Mutations in a minibinder against Listeria DMP19

The target was the DNA mimic protein DMP19 C-terminal domain-containing protein from Listeria.

Target sequence: MTYDEFTELAQSFLKKDSEGQPLTNGEKLIVAQYTYEDYVPMDGILLTYYNFNAEMLDLLIEAYTKLDDKENLELIESFAKWAEKINRDEDYSTVMAKLSDEDLEFLDNISDNYPLGEEESYSNILLEE

Starting binder sequence: MSERRRLRLSFKEYRRLFREAAIDQMPPGEERVNARRMLAMFGREMIEELAEAGELPNPSPDEVDDEVRAAVGAAFLRLVDKYGDRLAAALAAH

The two are predicted to dock like this:
């Protein structure tokens, strides 16, 4: 599907969620991909991770696994492995104050390259359980 | 969200230009690390502020040459003092 079609689909699920209806796992996968691909270019990967629940990162990994999107999966898994070293319960500012220049450069490199790929990376396969 | 859809470069492209044209040109040290923190924490706000003020170059991707890169880097550096104060306040709160 195209990016515009994917966006419409994701926004319909976000509306469903805002109306108090539970999302299926497949609907959550669509929302996770949409959310990270929309927010990371604006806010960077770490602030996006802090602004959404920790489950969403796991859902994103599952989404790229199902899509067989090896390049985005590699980027997101490298971030997830790095994130094991920080305490998500600490405030974002506290974590930022502790990061080395090398940590900040690592995070910027992910944020500068994510998301990778073209419109063909969007698929209804995520809805199939 | 700002009117970022009027910009001809994405926020990701501007963040990369800020890093490459300004931050990476700074000597290693605390000042460079703080500039990276400013970009990470406030990058979206810095882009929005410069765009609203008419101080952010607005090329298409094929118009990005060395002169445009330098102008984008200079725009970032003009905000460093202001956002440095914000960074210090944010870090002192914790």
């Amino acid at each position: 599907m195209t990016y515009d079609e994917f966006t419409e689909l994701a926004q319909s699920f976000l509306k469903k969620d805002s109306e108090g209806q539970p999302l299926t796992n497949g609907e959550k996968l669509i929302v996770a991909q949409y959310t990270y691909e929309d927010y990371v270019p604006m806010d960077g990967i770490l602030l996006t991770y802090y602004n959404f629940n920790a489950e969403m990162l796991d859902l994103l990994i599952e989404a790229y696994t199902k899509l067989d999107d090896k390049e985005n999966l590699e980027l997101i898994e490298s971030f997830a492995k790095w994130a094991e070293k920080i305490n998500r319960d600490e405030d974002y500012s506290t974590v930022m104050a502790k990061l080395s220049d090398e940590d900040l450069e690592f995070l910027d490199n992910i944020s500068d390259n994510y998301p990778l790929g073209e419109e063909e990376s969007y698929s209804n396969i995520l809805l199939e359980e | 969200m700002s009117e970022r859809r009027r910009l001809r470069l994405s926020f990701k492209e501007y963040r990369r230009l800020f890093r490459e044209a300004a931050i990476d040109q700074m000597p290693p040290g605390e000042e460079r690390v703080n500039a990276r923190r400013m970009l990470a924490m406030f990058g979206r706000e810095m882009i929005e502020e410069l765009a609203e003020a008419g101080e952010l170059p607005n090329p298409s991707p094929d118009e990005v040459d060395d002169e445009v890169r330098a102008a984008v880097g200079a725009a970032f550096l003009r905000l460093v003092d202001k956002y440095g104060d914000r960074l210090a306040a944010a870090l002192a709160a914790h």

All structures and binding effects described here were inferred by computation, and none was measured.

The first design carried Ala40Gln, in the binder's second helix. With this mutation in place, predicted binding rose. Alanine had offered only a backbone hydrogen bond to the target's Tyr92. Glutamine kept that bond and reached further, resting against the target's Met96 and Asp108 and hydrogen bonding to Asp108 and the backbone of Leu104. Its longer side chain apparently filled unused space and brought an amide to polar partners. This became the working design.

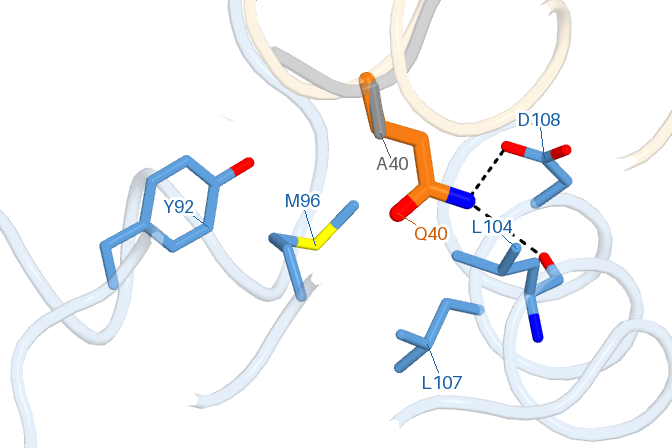
Ala40Gln near the target's Tyr92, Met96, Leu104 and Asp108, with the old side chain gray, the new one orange and target residues blue. Only one of the repeated predictions is pictured each time, with dashes for its possible hydrogen bonds; the discussion ignores those that don't recur across predictions.

Arg19Lys, in the binder's first helix, was likely a setback. Arginine had formed salt bridges with the target's Asp108 and Asp112. Lysine kept the Asp112 bridge and added a hydrogen bond to the target's Asn109, but merely lay against Asp108. Since the charge was unchanged, shape probably mattered: arginine's broad guanidinium group can span neighboring carboxylates more easily than lysine's amine. The mutation was dropped.

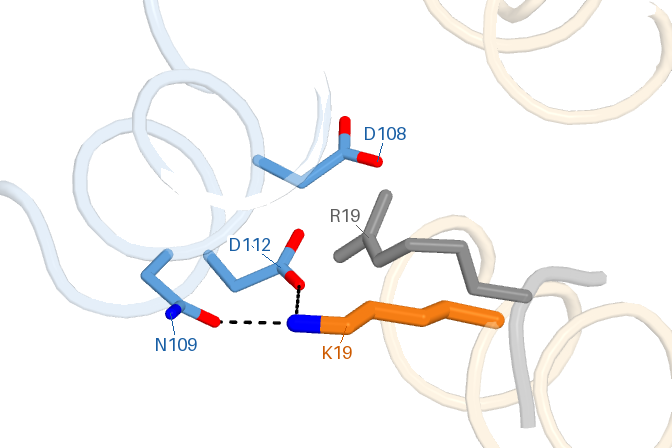
Arg19Lys beside the target's Asp108, Asn109 and Asp112.

Upon Arg37Ile, in the second helix, the complex was predicted to form far less readily. Arginine had hydrogen bonded to the target's backbone at Met96, Ala97 and Leu99, where a helix gives way to a loop, while lying against Met96 and Leu104. Isoleucine's side chain cannot donate hydrogen bonds, which may be why this variant could not be reliably placed on the target. Arg37 stayed.

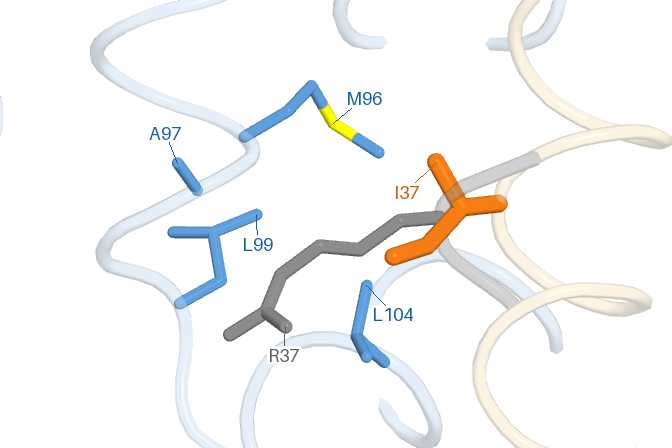
Arg37Ile with the target's Met96, Ala97, Leu99 and Leu104.

When the binder took on Arg37Asn, the result was a large predicted loss of binding. No trustworthy arrangement of the complex emerged, and the mutation was set aside. Asparagine can donate hydrogen bonds, but it is uncharged and was presumably too short to reach the backbone that arginine had held.

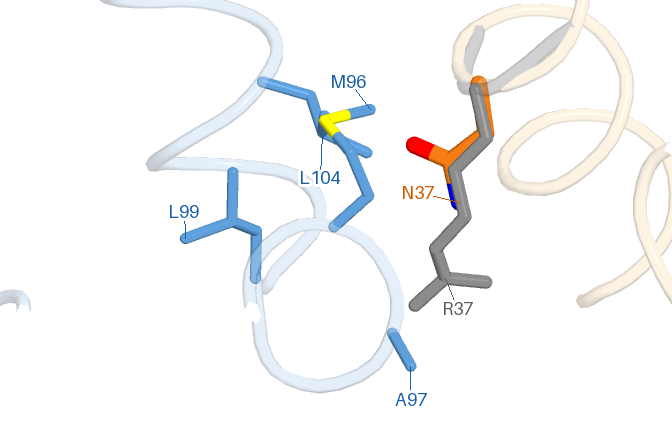
Arg37Asn laid onto the working design's pose, by the target's Met96, Ala97, Leu99 and Leu104.

According to the prediction, Arg44Phe, further along the second helix, made the binder worse at holding the target. Phenylalanine preserved the contact with the target's Met42 but gave up the salt bridge to Asp43, and the binder's Gln40 lost its bond to the target's Leu104 backbone. Nonpolar contact alone seemed a poor substitute for contact plus charge pairing, so Arg44 was retained.

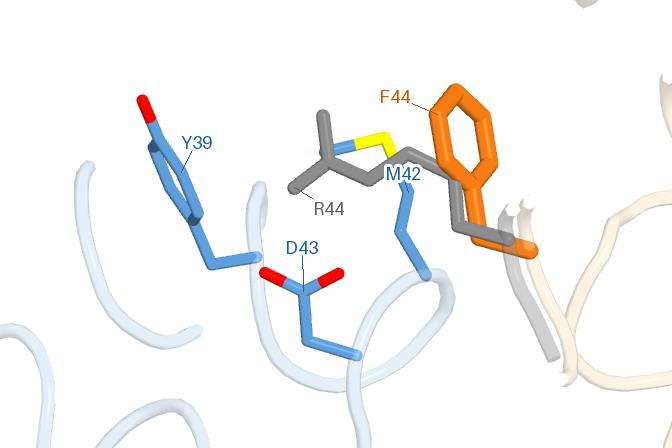
Arg44Phe near the target's Tyr39, Met42 and Asp43.

With Arg32Tyr, also in the second helix, the interface was likely poorer than that of the working design. Arginine's salt bridge to the target's Asp101 disappeared, and tyrosine found no lasting partner. The binder's Val33 and Arg36 also let go of Asp101, and Gln40 lost its bond to the target's Leu104. New hydrogen bonds from the binder's Arg15 and Arg36 to the target's backbone apparently did not compensate, and the mutation was discarded.

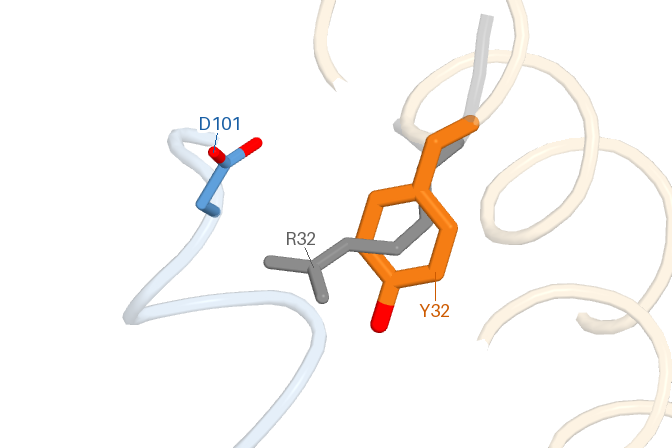
Arg32Tyr with the target's Asp101.

With Arg19Tyr in place, predicted binding fell sharply. The variant had no dependable position on the target, so its contacts could not be read. A bulky, neutral ring presumably could not replace the salt bridges to the target's Asp108 and Asp112. The working design was unchanged.

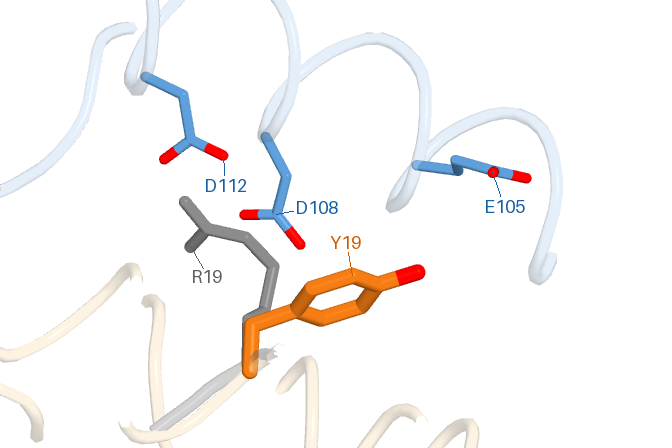
Arg19Tyr laid onto the working design's pose, by the target's Glu105, Asp108 and Asp112.

Arg15Trp, in the first helix, was likely a step backward. Arginine had only grazed the target, whereas tryptophan settled against its Met42, Asp43 and Gly44. Elsewhere, however, the binder's Arg36 lost its salt bridge to the target's Asp108, and Gln40 lost both its packing against that residue and its bond to the target's Leu104. The large ring may have gained local contact by shifting the rest of the interface. It was not kept.

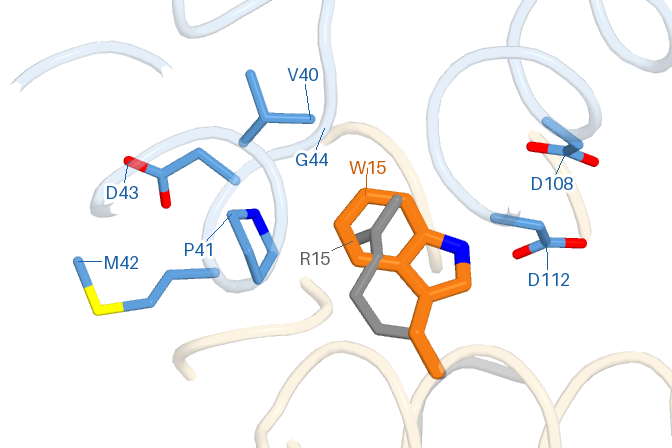
Arg15Trp among the target's Pro41, Met42, Asp43, Gly44 and Asp108.

Upon Arg19His, the modelled complex formed far less readily. No convincing binding geometry remained, and the mutation was rejected. Histidine is shorter than arginine and mostly uncharged at neutral pH, so it was probably a weak partner for the target's Asp108 and Asp112.

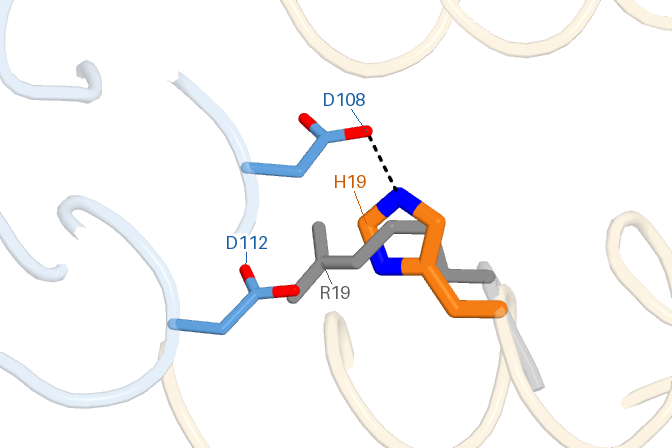
Arg19His beside the target's Asp108 and Asp112.

Giving the binder Arg19Pro resulted in a large computed loss of binding. The binder's placement again became uncertain, and Arg19 stayed. Besides removing the charge, proline lacks a backbone amide hydrogen and may have distorted the first helix.

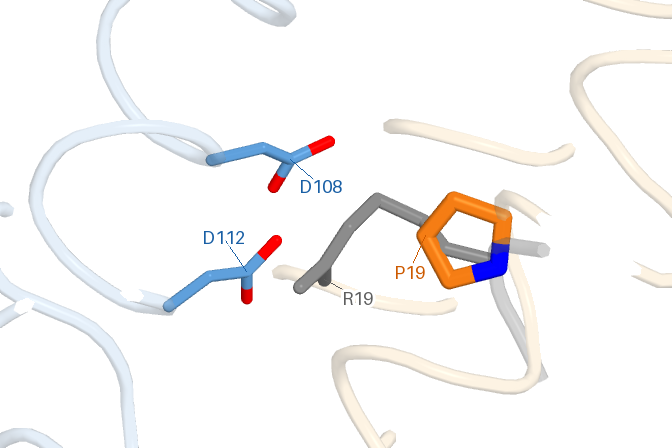
Arg19Pro with the target's Asp108 and Asp112.

According to the prediction, Arg37Leu made the binder much worse at holding the target. It yielded no reliable complex and was dropped. Leucine suits helices and could in principle pack against the target's Met96 and Leu104, so the result suggested that arginine's charged, hydrogen-bonding tip was what was missing.

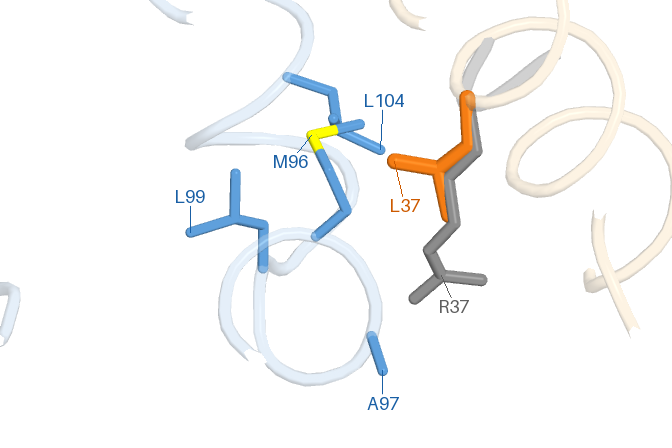
Arg37Leu laid onto the working design's pose, by the target's Met96, Ala97, Leu99 and Leu104.

Met41Ser, in the second helix, gave an interface that was likely worse than the working design's. Methionine had nestled against the target's Tyr92, Ser93 and Met96, while the serine variant could not be positioned with confidence. A small polar side chain probably left this largely nonpolar patch uncovered. Met41 was retained.

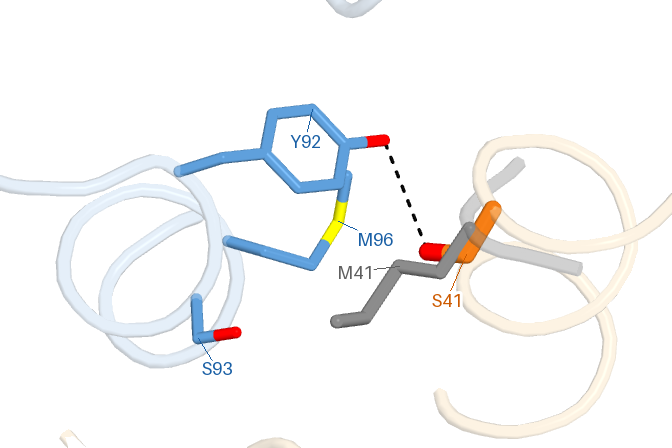
Met41Ser near the target's Tyr92, Ser93 and Met96.

With Arg19Asn in place, expected binding fell steeply. The prediction settled on no clear complex, and the mutation was discarded. Asparagine's short, neutral amide apparently offered neither the reach nor the charge to pair with the target's Asp108 and Asp112.

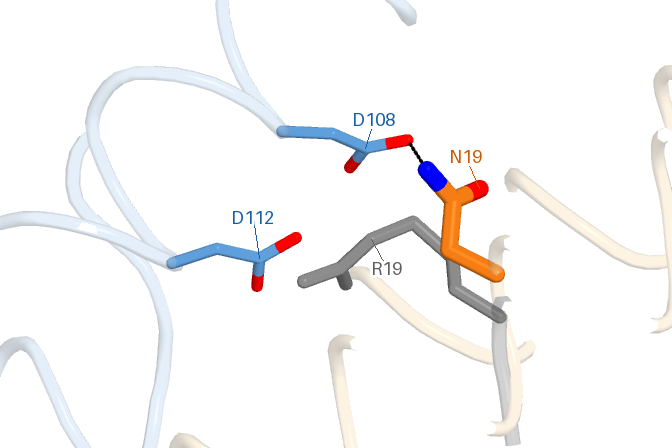
Arg19Asn beside the target's Asp108 and Asp112.

Val33Thr, in the second helix, was likely an improvement. Valine had simply leaned on the target's Asp101. Threonine, similar in shape but with a hydroxyl in place of a methyl, hydrogen bonded to it. Giving the carboxylate a polar partner seemed to outweigh the loss of the binder's Arg36 bridge to the target's Asp108 and of the binder's His94 contact with the target's Thr94. The mutation joined Ala40Gln in the working design.

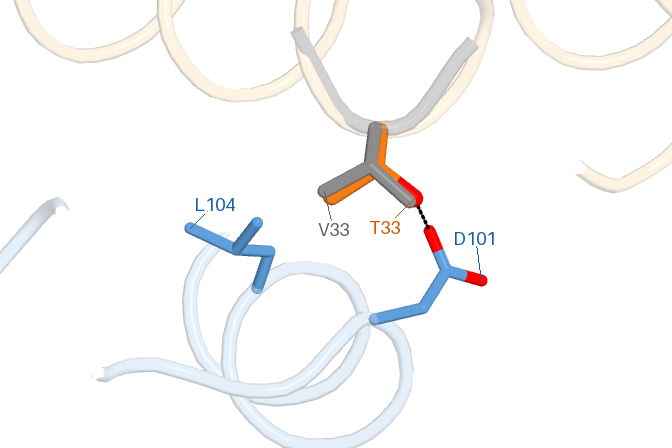
Val33Thr with the target's Asp101 and Leu104.

Upon Lys12Ala, in the first helix, the complex was predicted to form more readily. Lysine had lain against the target's Pro41 and Asp112, with a backbone-to-backbone hydrogen bond to Pro41, whereas alanine hardly reached the target. The binder's Arg15 now bonded to the Pro41 backbone and formed a salt bridge with Asp112, and its Arg19 renewed the bridge to the target's Asp108, although its Arg32 parted from Asp101. Trimming the lysine may have freed room for a better placed arginine. The mutation was carried forward.

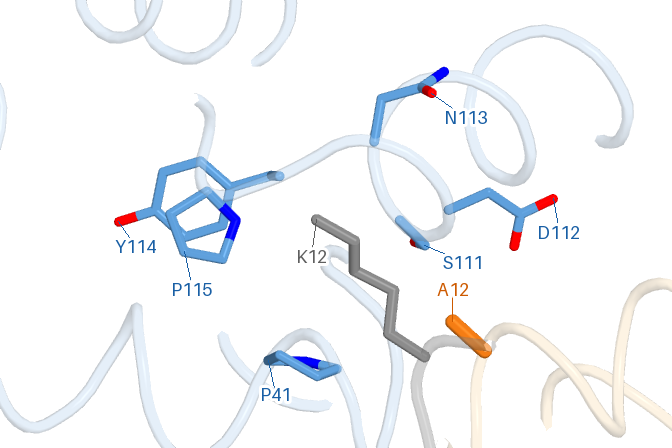
Lys12Ala near the target's Pro41, Ser111 and Asp112.

When this working design took on Arg37Met, the result was a large predicted loss of binding. No credible bound arrangement was found, and Arg37 stayed. Methionine resembles arginine's long, flexible stem, but presumably could not make up for the hydrogen bonds to the target's backbone at Met96, Ala97 and Leu99.

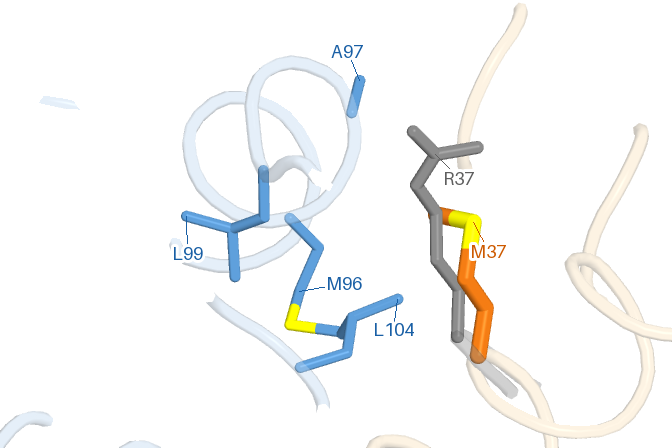
Arg37Met with the target's Met96, Ala97, Leu99 and Leu104.

The best design overall combined Lys12Ala, Val33Thr and Ala40Gln. It was predicted to bind far better than the start, and its interface was modelled with confidence.

Final binder sequence: MSERRRLRLSFAEYRRLFREAAIDQMPPGEERTNARRMLQMFGREMIEELAEAGELPNPSPDEVDDEVRAAVGAAFLRLVDKYGDRLAAALAAH

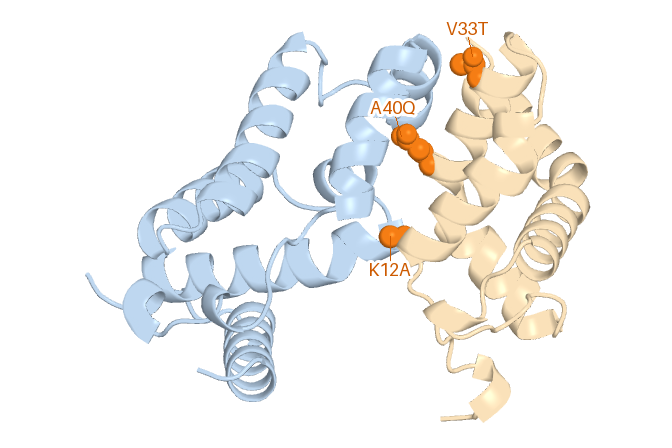
The whole final complex, with the target pale blue, the binder pale orange and the side chains of Ala12, Thr33 and Gln40 as orange spheres.

The predictions favored a binder that met this acidic target with well placed arginines. The binder's Arg19, paired with the target's Asp108 and Asp112, and its Arg37, bonded to the target's backbone at Met96, Ala97 and Leu99, were the most sensitive positions tested. Every uncharged replacement at either was far worse, and even lysine fell short at position 19. Arginine was also preferred to an aromatic ring at binder positions 15, 32 and 44, although the Arg32 salt bridge was absent from the final model.

Around those charges, the predictions favored methionine at binder position 41 to cover the target's Tyr92 and Met96, glutamine at 40 to reach Leu104 and Asp108, threonine at 33 to hydrogen bond with Asp101, and a small side chain at 12 next to Arg15. The binder's Phe11, Arg36 and Leu91 also touched the target but were never varied. The changes to avoid, by these predictions, were trading salt bridges or hydrogen bonds for nonpolar bulk, replacing Met41 with a small polar residue, and adding local contact at the expense of the wider polar network.